Side-chain swaps in a nanobody modelled against a bacterial DUF3253 protein

The target was a DUF3253 domain-containing protein from bacteria, possibly a single domain of it, with the sequence: MKPAESTIRATIASLLKERGLGKTICPSEVARAIAGDTRRDWEPWMQQVRDTAAAMADEGSLQVTQRGHAVNAATAKGPIRLRLR

The starting nanobody, numbered sequentially along its chain, was: QVQLVESGGGLVQAGGSLTLSCVASGRTSIVDAMGWFRQAPGKEREFVAAINLYRGSTNYADSVKGRFTISRDDAKNTVYLQMNSLKPEETAVYYCAAAHSGEITDYEEDVDYWGQGTQVTVSS

Predicted starting complex, target first:
């Protein structure tokens, strides 16, 4: 597991735990938590966050949806939600 | 982390105009989209309009295209909804919405923050 991926996994888990059971987050919340609120700093993390979320979904630890339907986080266009499975 | 306060609602005659305002406060740097929904009595809340705060692109419900305009004043963290040619069926509570992502659509679960709502009443 790459160092960036382990950081992203930990951040997703932490944010969802803080948000509460049954709640969701979006990928930009993860990127901002890692890199801060400045777009130049967090936006480059977005694809890595999506790729990591997709890997977590494949492993069964995360559910990724768009408009309530399961999607691939790495390739889906538009807003997606992440939640613990 | 973000609070939204609507204003500008009221009573207007059919065919009239009204401007709604929504002021965002708190950690507004985490908000990339703002928009408006409305809920008429006995109906589900529905999407009206949204704006991407980074790119400036806008999106409208088909029922309001050409009559409603969403705009923003970034210096005031404020979004406006100019409503022209109002119809009685547009009587509703109008809610400001904000999202961490740059898109707000008719799918309400993508909205991260809601305002308290402002009543718009269009008399015939």
């Amino acid at each position: 597991m790459k160092p960036a991926e382990s950081t992203i996994r930990a951040t997703i888990a932490s944010l969802l735990k803080e948000r509460g059971l049954g709640k969701t987050i979006c990928p930009s919340e993860v990127a901002r938590a890692i890199a801060g609120d400045t777009r130049r700093d967090w936006e480059p993390w977005m694809q890595q966050v999506r790729d990591t979320a997709a890997a977590m979904a494949d492993e069964g630890s995360l559910q990724v949806t768009q408009r309530g339907h399961a999607v691939n986080a790495a390739t889906a266009k538009g807003p997606i939600r992440l939640r613990l499975r | 982390q973000v609070q939204l306060v609507e204003s500008g609602g009221g009573l207007v005659q059919a065919g009239g105009s009204l401007t709604l305002s929504c002021v965002a406060s708190g950690r507004t740097s985490i908000v990339d989209a703002m928009g408006w929904f409305r809920q008429a009595p006995g109906k589900e809340r529905e999407f009206v309009a949204a704006i991407n705060l980074y790119r400036g692109s806008t999106n409208y419900a088909d029922s309001v295209k050409g009559r409603f305009t969403i705009s923003r004043d970034d210096a005031k963290n404020t979004v406006y909804l100019q409503m022209n040619s109002l119809k009685p069926e547009e009587t509703a509570v109008y809610y400001c919405a904000a999202a961490h992502s740059g898109e707000i659509t008719d799918y309400e679960e993508d909205v991260d923050y809601w305002g308290q709502g402002t009543q718009v009443t269009v008399s015939s």

Binding was never measured, and every structure and outcome described here came from a structure prediction model.

The first round combined three swaps in the binder: Y54F, Y107E and D110R. Y54, in CDR2, lay against target R39. In CDR3, Y107 rested on target R67 and hydrogen-bonded to the backbone of target G68, while D110 touched target P79. The variant ranked far worse than the starting design, which remained the reference, meaning the best design so far. The model could not place it reliably on the target. Losing the ring at 107 or bringing a positive charge to an arginine-rich surface may have been responsible, but the swaps could not be judged separately.

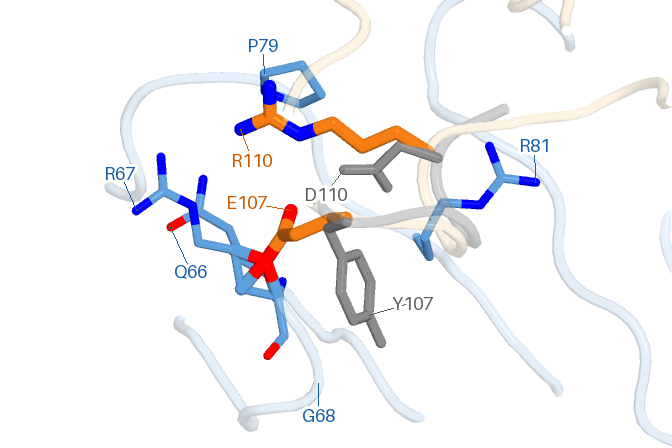
Y107E and D110R near target R67, G68, P79 and R81, with old side chains in gray, new ones in orange and target residues in blue. Only one of the repeated predictions is pictured each time, with dashes for its possible hydrogen bonds; the text goes by what most predictions agree on, which may be fewer bonds.

Round two made the swap I30A in CDR1, where the isoleucine had packed against R32 on a target helix. The change was predicted to boost binding, and this design became the reference. The backbone of A30 now hydrogen-bonded to target R32, and binder S29 settled against target D37. A more compact side chain probably let the loop's main chain approach the arginine.

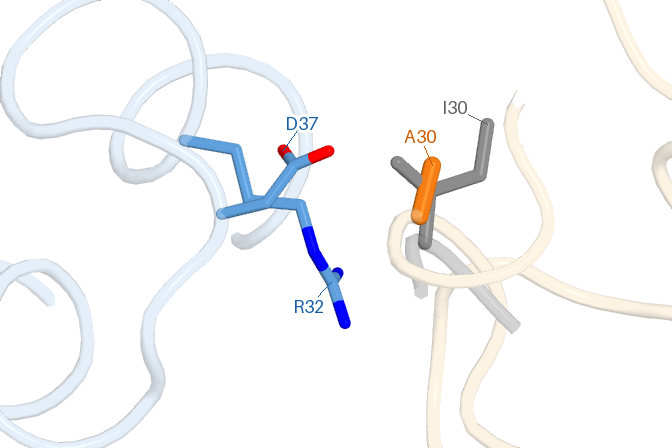
I30A beside target R32 and D37.

Round three tested H100L in CDR3. The histidine's backbone hydrogen-bonded to target S28 and R32, and the residue lay against target E29. Predicted affinity fell sharply, and the reference was kept. No dependable complex emerged. Leucine has the same backbone groups, so the histidine side chain presumably mattered, either by fitting this polar helical surface or by holding the loop in shape.

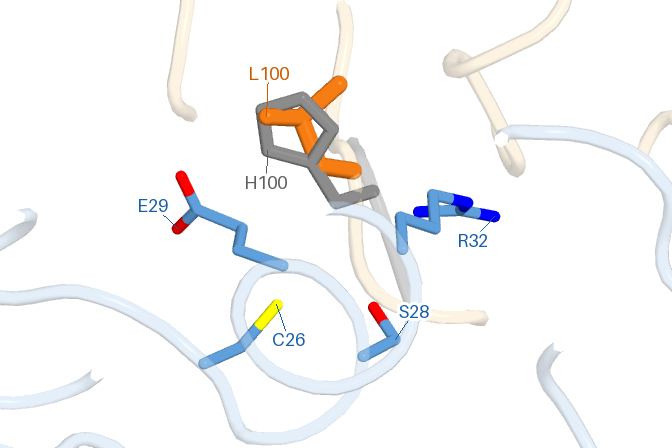
H100L with target C26, S28, E29 and R32.

In round four, R27H replaced a CDR1 arginine that formed a salt bridge with D37 in a target loop. The calculation disfavored the swap, and it was dropped. H27 still touched the aspartate and hydrogen-bonded to it, but the salt bridge was gone. A shorter, mostly neutral histidine was likely a poorer partner for the carboxylate than a positively charged arginine.

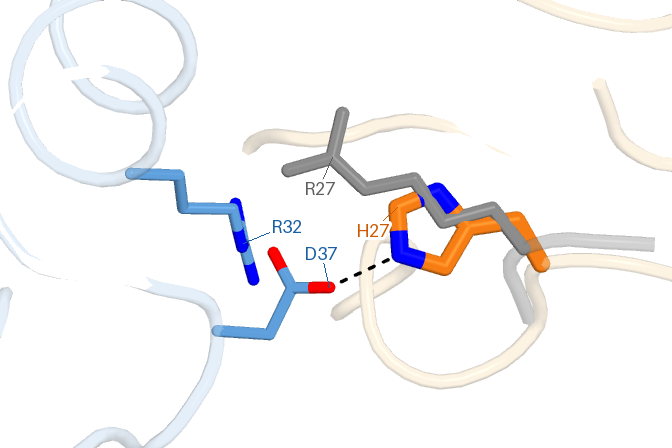
R27H next to target R32 and D37.

Round five brought together S29Y, A30W and H100L. Binder S29 touched and hydrogen-bonded to target D37, the A30 backbone bonded to target R32, and H100 met target S28, E29 and R32. The combination ranked far worse and was set aside. Its position on the target was uncertain. Since H100L alone had done comparable damage, the result said little about the two aromatic residues.

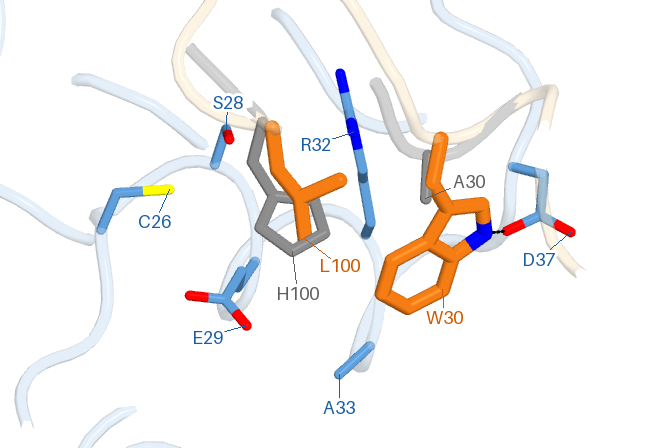
H100L and A30W among target S28, E29, R32, A33 and D37.

Round six examined Y107Q, at the CDR3 tyrosine that lay on target R67 and bonded to the backbone of target G68. It was predicted to diminish binding, so the tyrosine stayed. Q107 kept contact with R67 but not the bond to G68, and binder E109 instead hydrogen-bonded to the backbone of both. Elsewhere, the bonds from binder T105 to target R67 and from binder A30 to target R32 disappeared. A flat aromatic ring can stack against arginine, and a flexible glutamine probably steadied this arrangement less well.

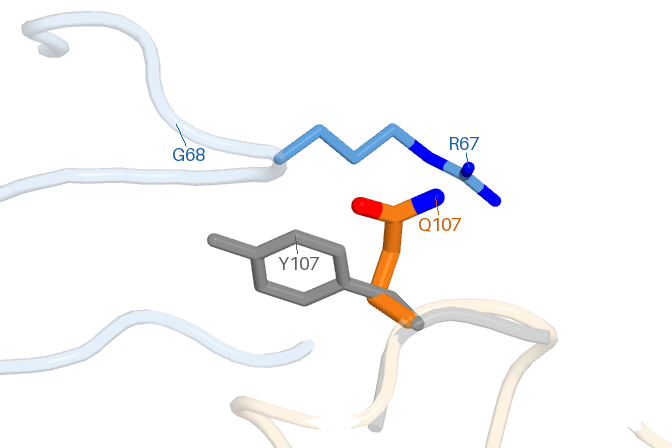
Y107Q at target R67 and G68.

Round seven tried A30W alone, changing the alanine whose backbone bonded to target R32. The design ranked worse than the reference and was not retained. The tryptophan spread over target E29, R32 and A33 and hydrogen-bonded to target D37, but the backbone bond to R32 was lost. The broader contact brought no advantage, perhaps because the bulky ring held CDR1 away from the helix.

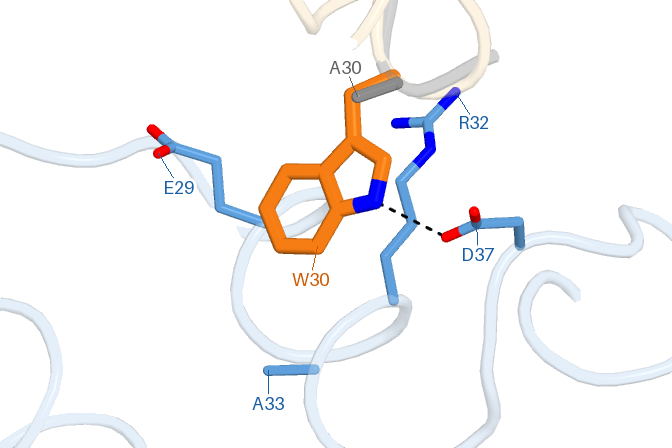
A30W with target E29, R32, A33 and D37.

Round eight combined A30V in CDR1 with E103L and D112S in CDR3. Binder A30 bonded through its backbone to target R32, and E103 rested on target P79. Binder D112 formed a salt bridge with target R81 but also sat near the like charge of target E29. Predicted affinity rose, and all three swaps passed into the new reference. V30 packed against R32, L103 lay on P79, and S112 made no lasting contact with the target. Binder D110 left P79 and took over the salt bridge to R81, while binder S101 gained contact with P79 and binder E109 hydrogen-bonded to target T24. Leucine plausibly suited the nonpolar proline ring, and serine may have relieved repulsion from E29, although no single swap could be credited.

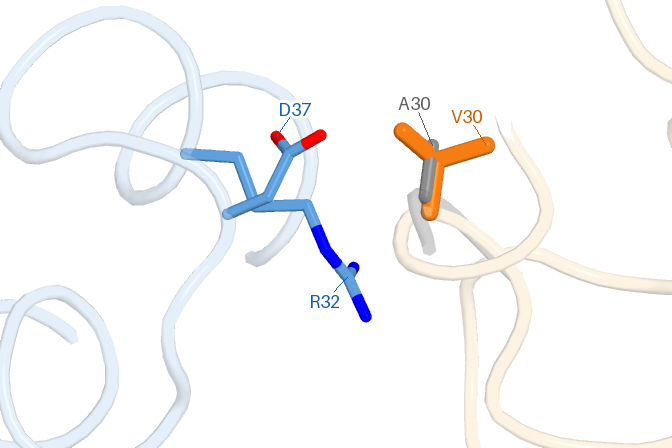
A30V beside target R32 and D37.

Round nine introduced S29Y, Y54E and D110Q. In the reference, binder S29 touched and hydrogen-bonded to target D37, and its backbone bonded to target R32. Y54 lay against target R39, and D110 paired with target R81. The calculation strongly disfavored this set, and none of it was kept. The model found no convincing way to seat the variant. Crowding at 29, loss of the ring at 54 and loss of the charge at 110 were all possible causes.

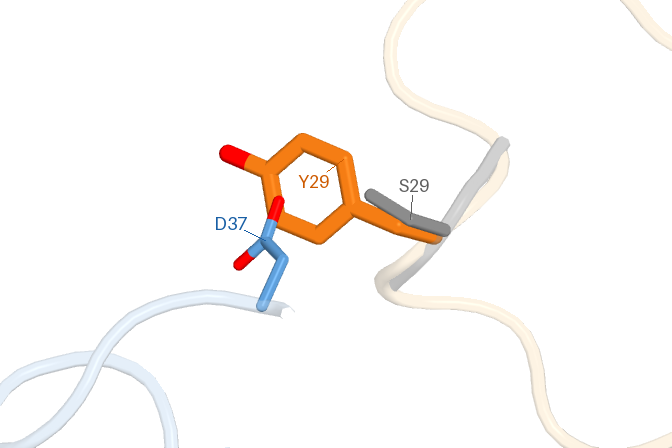
S29Y near target D37, with the variant laid onto the earlier design's pose.

Round ten returned to the CDR3 histidine with H100N, at the position that bonded through its backbone to target S28 and R32 and touched target E29. The variant ranked far worse, leaving the reference unchanged. N100 nevertheless reproduced those contacts, and the only loss was a salt bridge between binder E109 and target R83. The contacts did not readily explain so large a drop. With the leucine result, it suggested that neither size nor polarity alone could stand in for the imidazole ring.

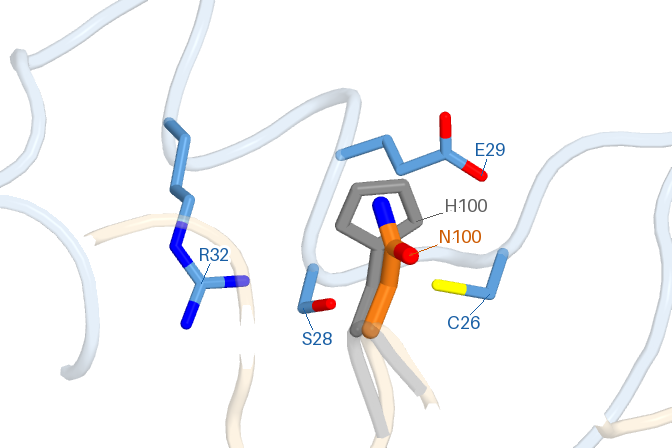
H100N with target C26, S28, E29 and R32.

In round eleven, D32Y replaced the binder's CDR1 aspartate, which formed salt bridges with target R32 and R39. Predicted affinity fell steeply, and the aspartate was retained. The complex could not be modelled with confidence. Tyrosine both removed the negative charge shared by the arginines and added bulk, and either effect could have disturbed the site.

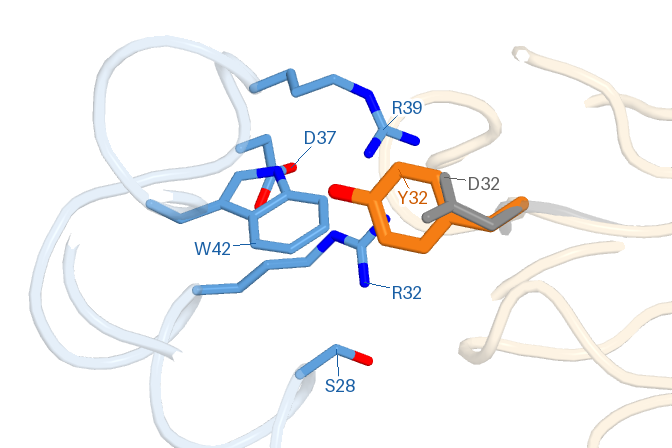
D32Y near target R32, D37, R39 and W42, with the variant superimposed on the earlier design's pose.

Round twelve made the swap D32G at the same binder aspartate, the partner of target R32 and R39. This too was predicted to diminish binding greatly and was discarded. Again the model gave no trustworthy placement. Because glycine could not crowd the site, the missing carboxylate was the simplest explanation for both results at this position.

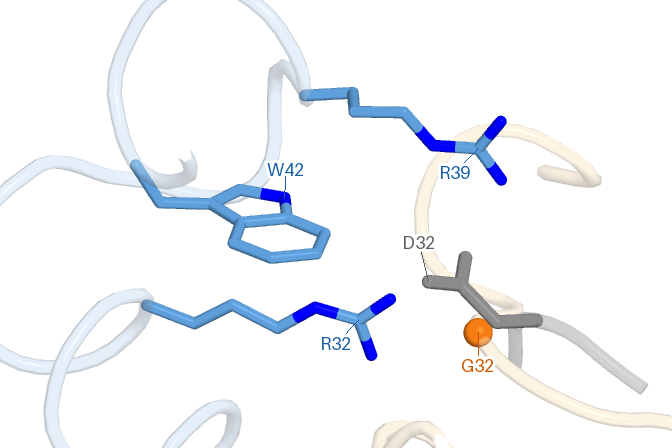
D32G with target R32, R39 and W42.

Round thirteen applied V30G to the CDR1 valine that packed against target R32. The design ranked far below the reference, which kept its valine. No reliable binding geometry was found. Glycine offers no side chain for packing and makes a loop more flexible. Given the earlier results with alanine, isoleucine and tryptophan, the position appeared to need a side chain, but a small one.

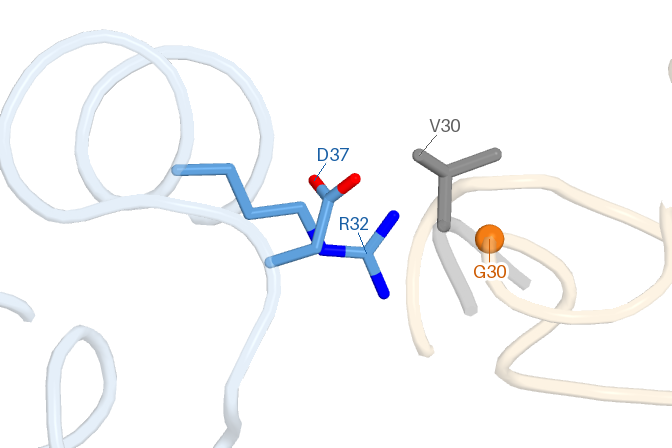
V30G beside target R32 and D37.

Round fourteen tested H100T, again at the binder histidine facing target S28, E29 and R32. The swap was heavily disfavored by the calculation and was not adopted. The variant's placement was left unresolved. A short, branched polar residue thus served no better than leucine or asparagine, which strengthened the inference that the histidine ring itself was important.

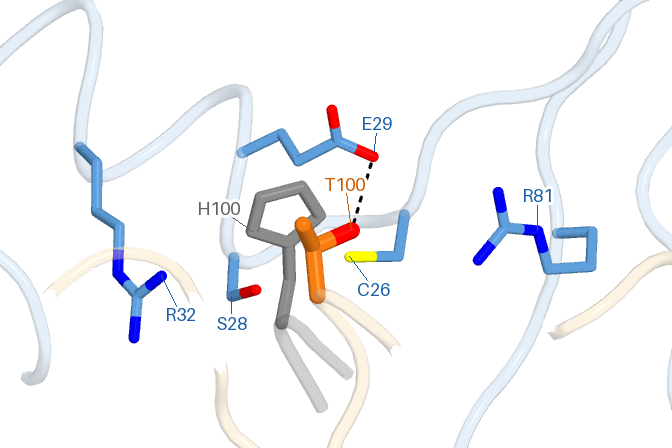
H100T among target C26, S28, E29, R32 and R81.

In round fifteen, D110G removed the CDR3 side chain that formed a salt bridge with R81 on a target strand. Predicted affinity dropped markedly, and the reference stood. The model did not settle on a credible complex. With binder D112 already replaced by serine, D110 had probably become the main counter-charge to R81, though glycine may also have loosened the loop.

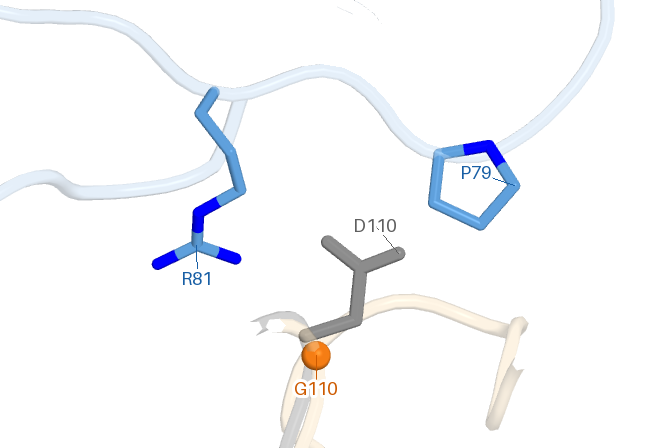
D110G near target P79 and R81, with the variant laid onto the earlier design's pose.

Round sixteen combined V30R, D32Y and Y107A. Binder V30 packed on target R32, binder D32 paired with target R32 and R39, and binder Y107 engaged target R67 and G68. The variant ranked far worse and was rejected. It could not be positioned with any certainty. D32Y had been enough for such a result by itself, so any added cost of an arginine facing R32, or of losing the ring at 107, remained unknown.

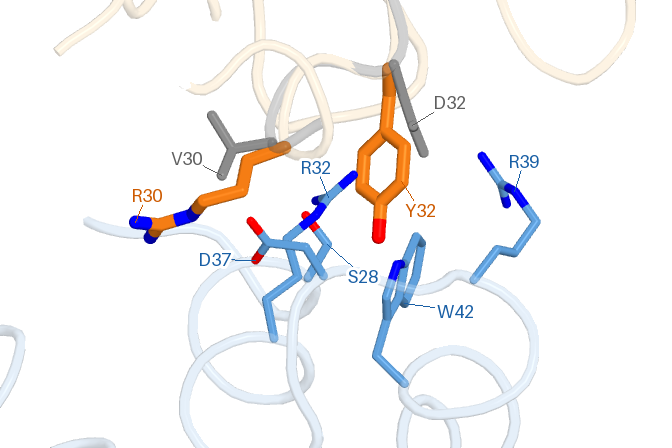
D32Y and V30R near target S28, R32, D37, R39 and W42, with the variant placed on the earlier design's pose.

The best design overall was the one from round eight, which differed from the start by I30V, E103L and D112S. It ranked better than the starting nanobody, and its interface was predicted with confidence. Its sequence was: QVQLVESGGGLVQAGGSLTLSCVASGRTSVVDAMGWFRQAPGKEREFVAAINLYRGSTNYADSVKGRFTISRDDAKNTVYLQMNSLKPEETAVYYCAAAHSGLITDYEEDVSYWGQGTQVTVSS

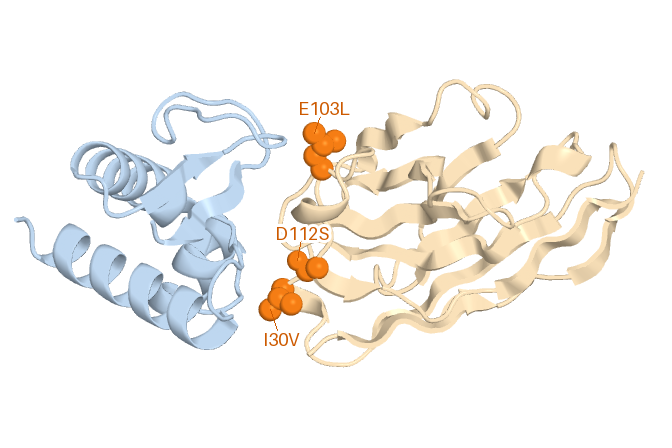
The whole final complex, with the target in pale blue, the binder in pale orange and the side chains that differ from the start as orange spheres.

Taken together, the predictions favored a binder that met this target's arginines with acidic and aromatic side chains. The clearest preferences were for aspartate at binder position 32, facing target R32 and R39, aspartate at 110, facing target R81, and histidine at 100, against target S28, E29 and R32. Arginine at 27 suited target D37, and tyrosine at 107 suited target R67 and G68. Position 30 was best filled by a small nonpolar residue such as alanine or valine. Leucine at 103, on target P79, and a neutral residue at 112, where aspartate had approached target E29, were favored only in combination with valine at 30. Binder S29, Y54, S101, T105, D106 and E109 completed the modelled interface but were never varied alone. The calculation argued against removing the charges at 27, 32 or 110, replacing the rings at 100 or 107, and putting either glycine or a bulky residue at 30.